Substitutions in a nanobody against a DUF1878 domain-containing protein

The target is a DUF1878 domain-containing protein from Bacilli. The nanobody covers a largely hydrophobic helix face and, beside it, an acidic helix end that runs into a loop. All structures and binding changes here come from computation, not measurement.

Target: MLRLKSEELITLLYHLSIMRKPFKKGIKKKHSKAEVKDFVATYQSILDKLEEVDQEAELHEINLENDEIELLRSFLPWYIGELEAEINEEQQQGLDILKTINHMLLIPA

Starting nanobody: EVQLVESGGGLVQAGESLRLSCAASGSTGFYRSMGWYRQPPGKQREGVAAIIYGIAADYAESVKGRFAISKANAKNTVYLQMNSLRPEDTAVYYCKVEKRRNDYWGQGTQVTVSS

Numbering is sequential along each chain, not an antibody scheme. Each round modifies the reference, meaning the best design so far.

Round 1. Y53I replaces a CDR2 tyrosine that packs against target I10, L13, Y14, S17 and E51 and hydrogen-bonds to E51. The result is a looser predicted binder than the reference. No reliable pose emerges; isoleucine probably lacks the reach for this patch, and it has no hydroxyl.

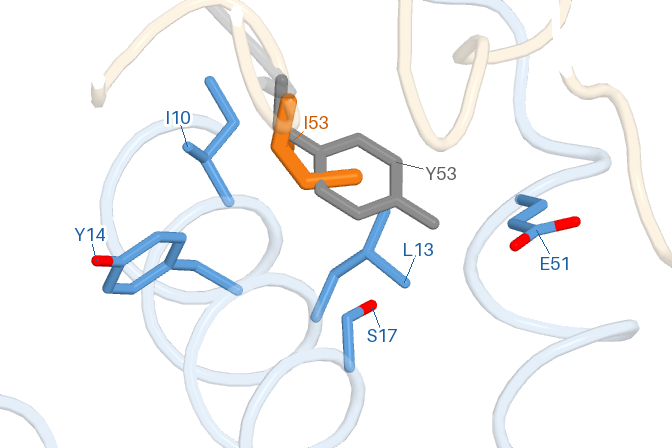
Y53I beside target I10, L13, Y14, S17 and E51, with the old side chain gray, the new one orange and target residues blue. Here and below, any dashes link polar atoms that lie close in one sampled model; the discussion ignores those that don't recur across predictions.

Round 2. In T28K+G54Q+A56P+A57I, binder T28 has a backbone hydrogen bond to target Q55, binder A56 rests on target Y14, and the other two lack steady contacts. The variant behaves as a compromised binder in the model. Its placement is uncertain. Proline and the loss of glycine may distort CDR2, but neither is isolated.

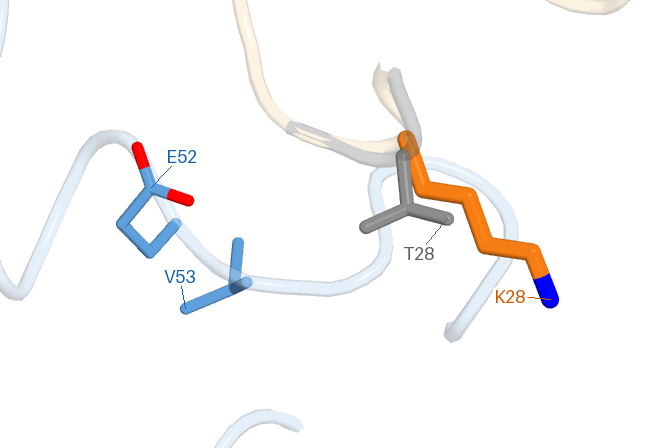
T28K near target E52 and V53.

Round 3. Y53L+I55V changes the same tyrosine and an isoleucine lying against target I10 and Y14. The variant shows poorer predicted binding. It docks unreliably, perhaps because two smaller side chains cover too little of the helix.

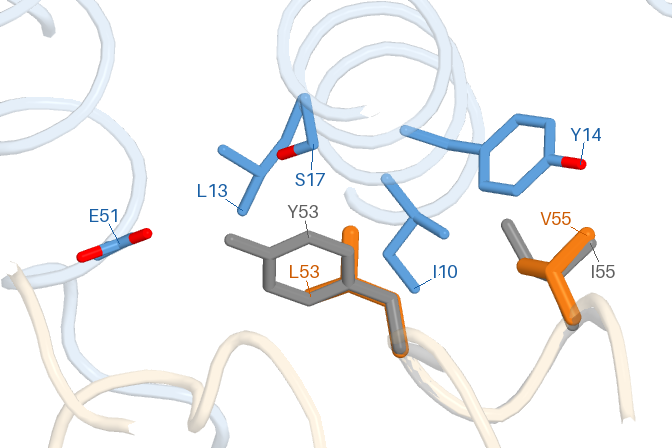
Y53L+I55V beside target I10, L13, Y14, S17 and E51.

Round 4. G29H+F30Y alters CDR1, where the glycine backbone bonds to target Q55 and the phenylalanine contacts target L9, I10, L13, V53 and Q55 and the E51 backbone. When you put both in, predicted affinity roughly holds. Histidine adds hydrogen bonds to the target E52 and V53 backbone, while tyrosine loses L13 and the E51 bond, so the effects may cancel.

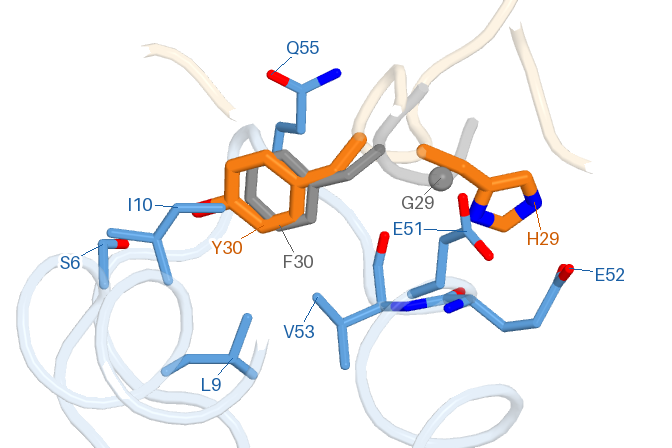
G29H+F30Y near target L9, I10, E51, E52, V53 and Q55.

Round 5. T28R replaces the threonine whose backbone bonds to target Q55. If tested, it is expected to come out about level with the reference. Arginine keeps that bond but finds no acidic partner. Binder Y53 loses target I10, and framework K75 loses its salt bridge to target E56.

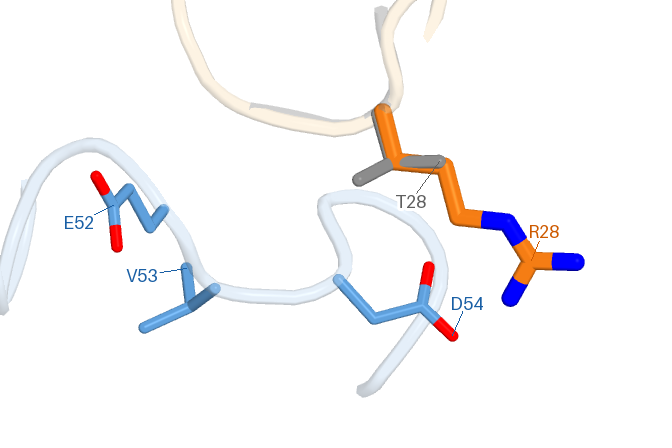
T28R near target E52, V53 and D54.

Round 6. I52Y+Y53W enlarges two CDR2 residues, both touching target Y14. The pair weakens predicted binding. The model cannot settle on a pose, and crowding against the helix is one possible cause.

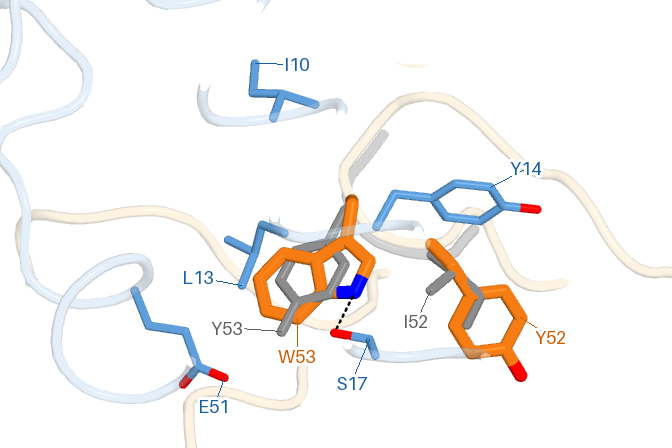
I52Y+Y53W beside target I10, L13, Y14, S17 and E51.

Round 7. K99Y removes a CDR3 salt bridge to target E52, and the result is about as tight a predicted binder as the reference. Tyrosine only grazes target E51, and binder K75 loses its bridge too. A new one from binder R101 to target D48 may compensate.

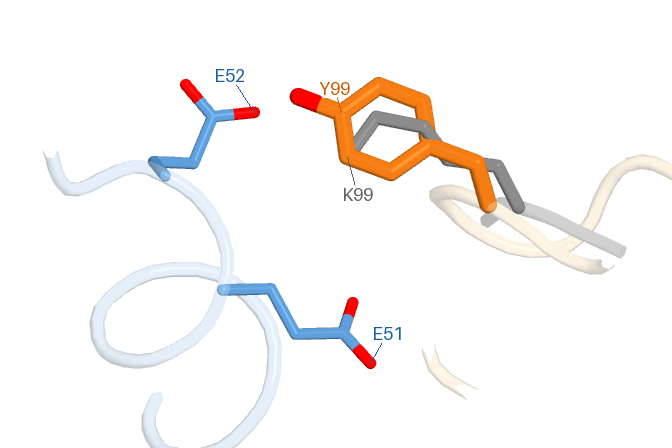
K99Y near target E51 and E52.

Round 8. T28R+F30I+A56K+R100K changes residues that respectively bond to target Q55, cover the patch around I10, touch Y14, and pair with D48 and E52. The variant behaves as an improved binder in the model and becomes the reference. Binder R28 now forms a salt bridge with target D54, I30 keeps most of the hydrophobic patch, and binder G29 gains a backbone bond to target V53. Binder K56 stays on target Y14, and K100 bridges only to target E52. A better-seated CDR1 may outweigh the lost bridges, though T28R alone was neutral and no substitution can take the credit.

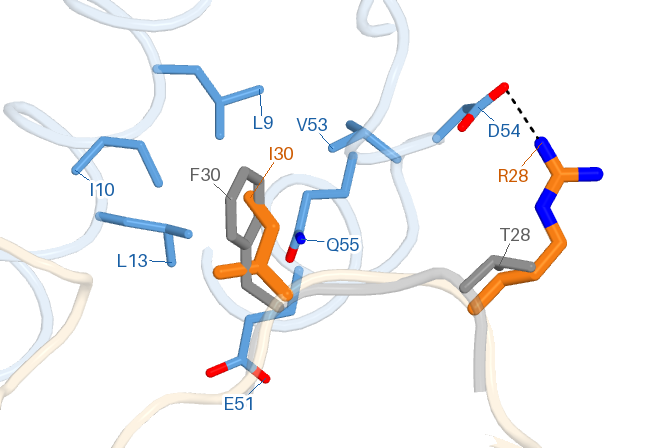
T28R and F30I near target L9, I10, L13, E51, V53, D54 and Q55.

Round 9. I30F+R32G changes the isoleucine on target I10, L13, V53 and Q55, and an arginine now just brushing target S17 and E51. The variant shows essentially unchanged predicted binding. Phenylalanine regains target L9, while binder G29 loses its backbone bond. Either hydrophobic residue seems workable at position 30.

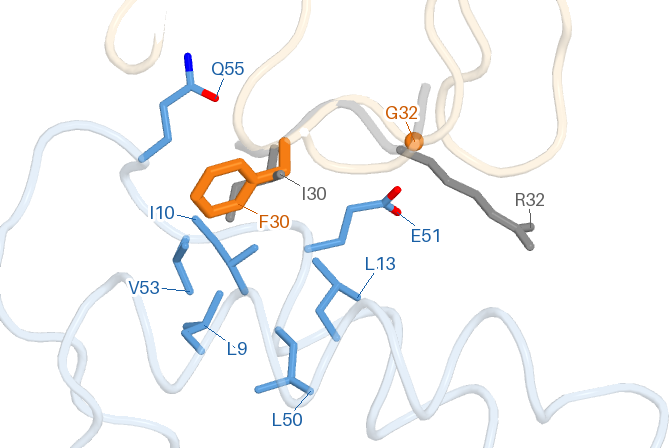
I30F+R32G near target L9, I10, L13, E51, V53 and Q55.

Round 10. G29N+R32N+I52P+K56R replaces the glycine bonded to target V53, the arginine near target E51, and two residues at target Y14. With these in, predicted affinity falls sharply. There is no dependable pose to interpret, although proline could disrupt the strand entering CDR2.

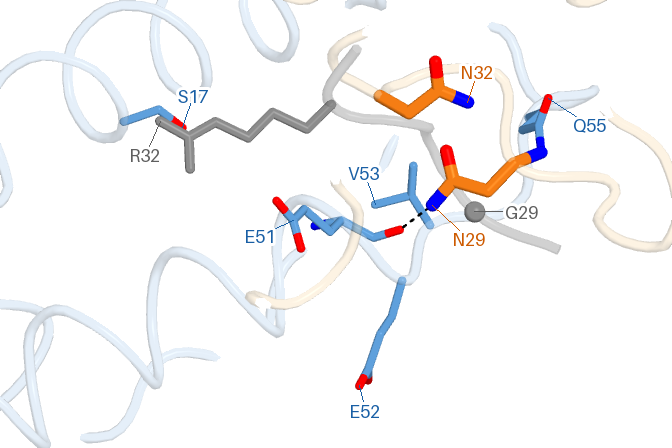
G29N and R32N near target S17, E51, E52, V53 and Q55.

Round 11. R32E+Y53R+I55V+K56S changes the arginine near target E51 and three residues packed on target Y14. If tested, it is expected to finish far behind the reference. Docking is uncertain; plausibly, hydrophobic cover is lost while the new glutamate repels target E51.

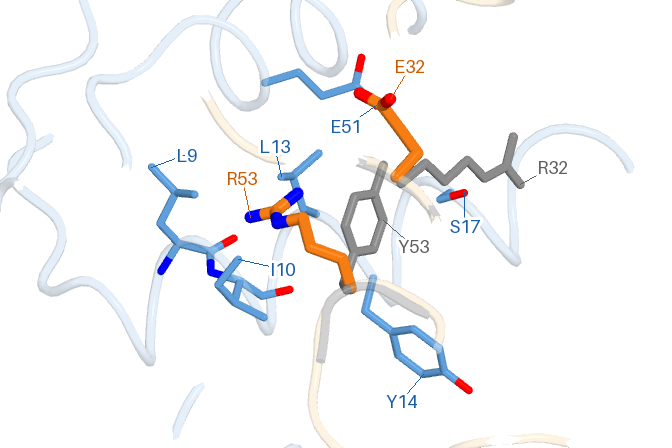
R32E and Y53R, laid onto the reference pose, near target I10, L13, Y14, S17 and E51.

Round 12. G29H+I52F replaces the glycine bonded to target V53 and an isoleucine skimming target Y14. The pair improves predicted binding and becomes the reference. Histidine packs on target E52 and hydrogen-bonds to its backbone, while binder R28 gains contacts with target Q55 and E56. Binder F52 has no steady contact, so the gain probably lies in CDR1, though an indirect contribution is possible.

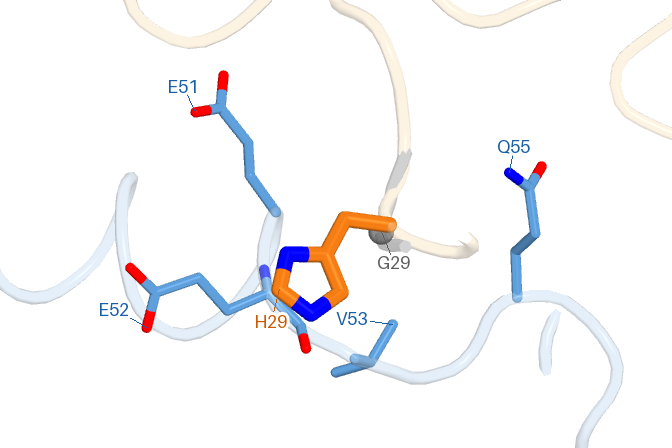
G29H near target E51, E52, V53 and Q55.

Round 13. R28Y+H29Y replaces the arginine bridging target D54 and E56 and the histidine on target E52. The result is a looser predicted binder. The tyrosines keep backbone bonds to target Q55, but both salt bridges and the E52 contacts go, and binder I30 loses target I10 and its E51 backbone bond. This acidic loop seems to prefer charge to aromatic bulk.

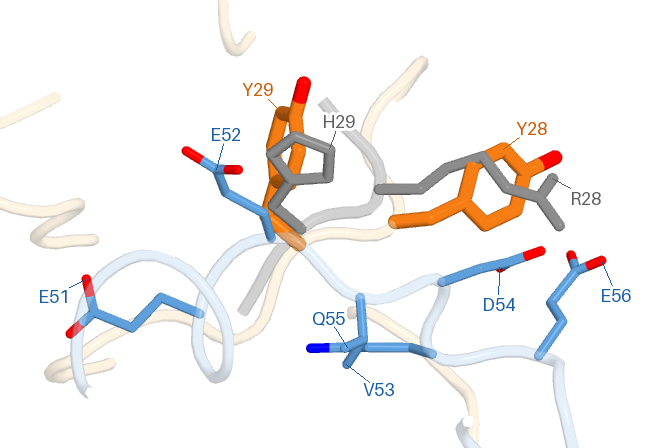
R28Y+H29Y along target E51 to E56.

Round 14. Y31I+R101H changes a tyrosine with no steady contact and an arginine grazing target Q44 and D48. The variant behaves as an improved binder in the model and is carried forward. Neither new residue makes much contact, so the benefit looks indirect: binder S27 bonds to target Q55, R32 packs on target E51 and K100 bridges to target D48, although H29 loses its hold on target E52.

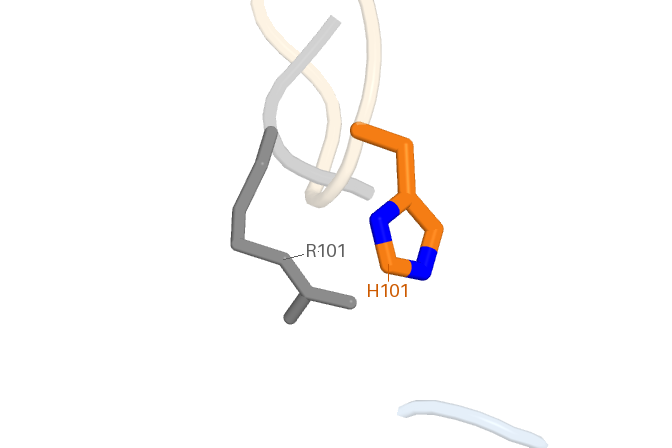
R101H, with the old binder laid onto the new pose and no target residue close enough to draw.

Round 15. I30E+Y53S replaces the residues covering target I10, L13, E51 and V53, and target L13, Y14 and S17. The variant shows much poorer predicted binding. No convincing pose remains, likely because both hydrophobic anchors disappear and an acid arrives beside target E51.

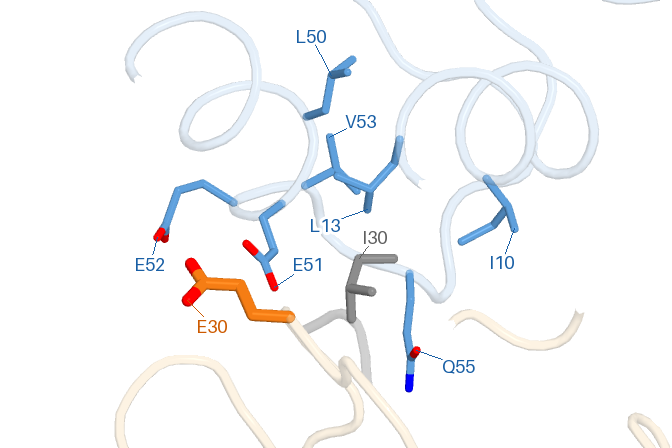
I30E, laid onto the reference pose, near target I10, L13, E51 and V53.

Round 16. Y53V+K56N changes two residues resting on target Y14. When you put them in, predicted affinity drops steeply. The pose is unreliable, and as in round 1, a short branched side chain seems a poor stand-in for the ring.

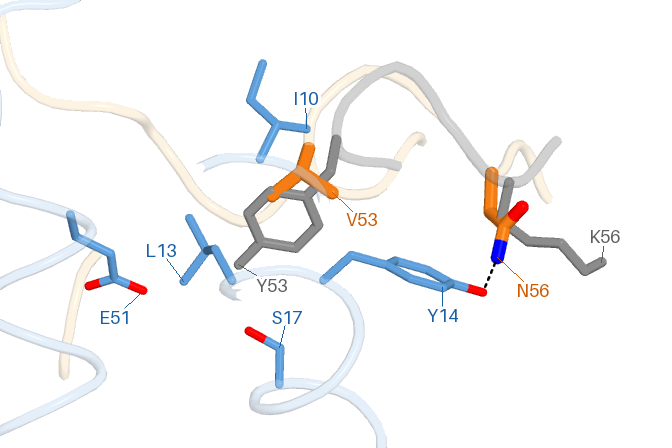
Y53V+K56N beside target I10, L13, Y14, S17 and E51.

Round 17. S27Y+R32Y+K56Y+K100R changes residues that respectively bond to target Q55, pair with E51, touch Y14, and pair with D48 and E52. If tested, it is expected to land far behind the reference. Without a trustworthy pose, crowding by three tyrosines and loss of positive charge are only guesses.

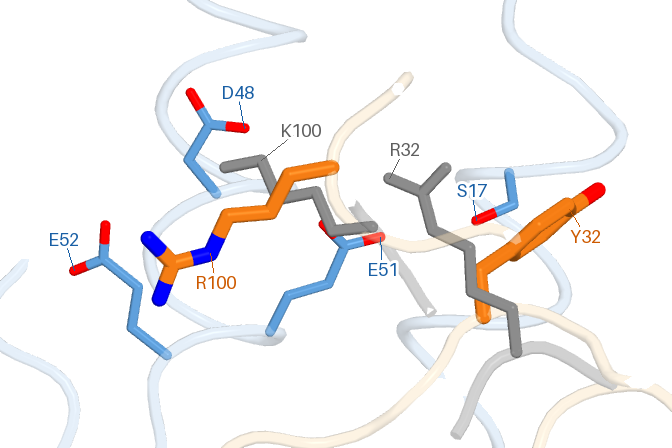
R32Y and K100R near target S17, D48, E51 and E52.

Round 18. H29F+G54E+D58E+K99T replaces a histidine lightly touching the target loop and three residues without steady contacts. The set weakens predicted binding. The new side chains at most graze the target, while binder S27 and R28 lose backbone bonds to target Q55 and R28 loses its bridge to target D54. Unseating CDR1 is the likely cost.

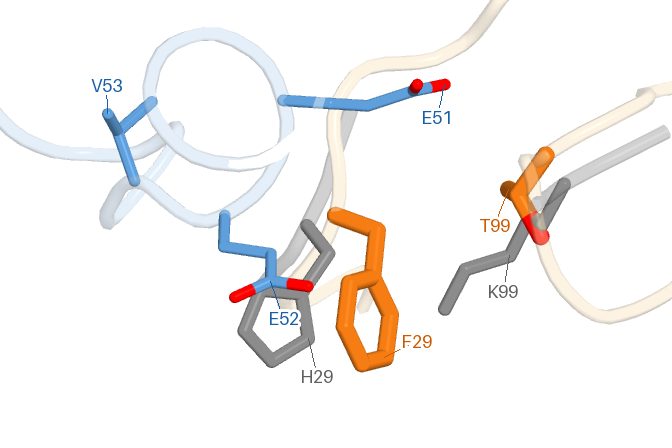
H29F and K99T near target E51, E52 and V53.

Round 19. K99Q replaces a lysine that no longer has a steady contact. The result is a tighter predicted binder and the new reference. Glutamine also stays clear of the target, and binder Y53 loses target S17, so the contacts do not explain the gain.

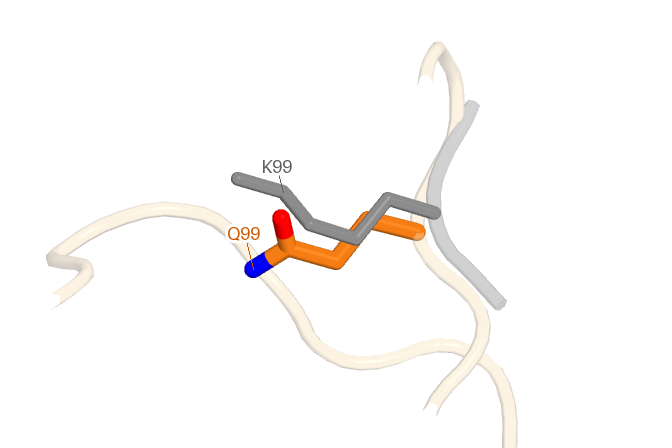
K99Q, with no target residue close enough to draw.

The best design overall is T28R+G29H+F30I+Y31I+I52F+A56K+K99Q+R100K+R101H, predicted to bind far better than the start, with a confidently modelled interface.

Final nanobody: EVQLVESGGGLVQAGESLRLSCAASGSRHIIRSMGWYRQPPGKQREGVAAIFYGIKADYAESVKGRFAISKANAKNTVYLQMNSLRPEDTAVYYCKVEQKHNDYWGQGTQVTVSS

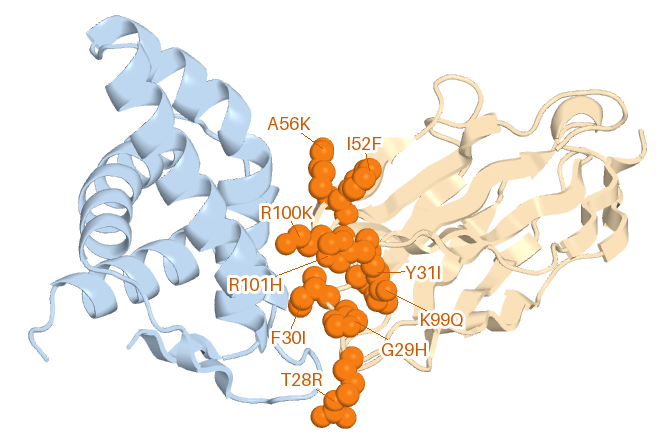
The final complex, with the target pale blue, the binder pale orange and side chains that differ from the start as orange spheres.

The predictions favor hydrophobic cover on the helix and positive charge around the acids. On the binder, keep tyrosine at 53 for target L13 and Y14, isoleucine at 55 for target I10 and Y14, and isoleucine or phenylalanine at 30 for target I10 and V53. Lysine at 56 also packs on target Y14. Binder positions 27 to 29 hold target Q55 through their backbone, with histidine a good fit at 29. Binder R28 pairs with target D54 and E56, R32 with target E51, and K100 with target D48, whereas position 99 needs no charge.

Above all, avoid replacing binder Y53: every variant that does so fares worse in the model, though only Y53I is tried alone. On the weaker evidence of combined substitutions, also avoid acids at 30 or 32, proline in CDR2, and large aromatic residues at 27 to 29.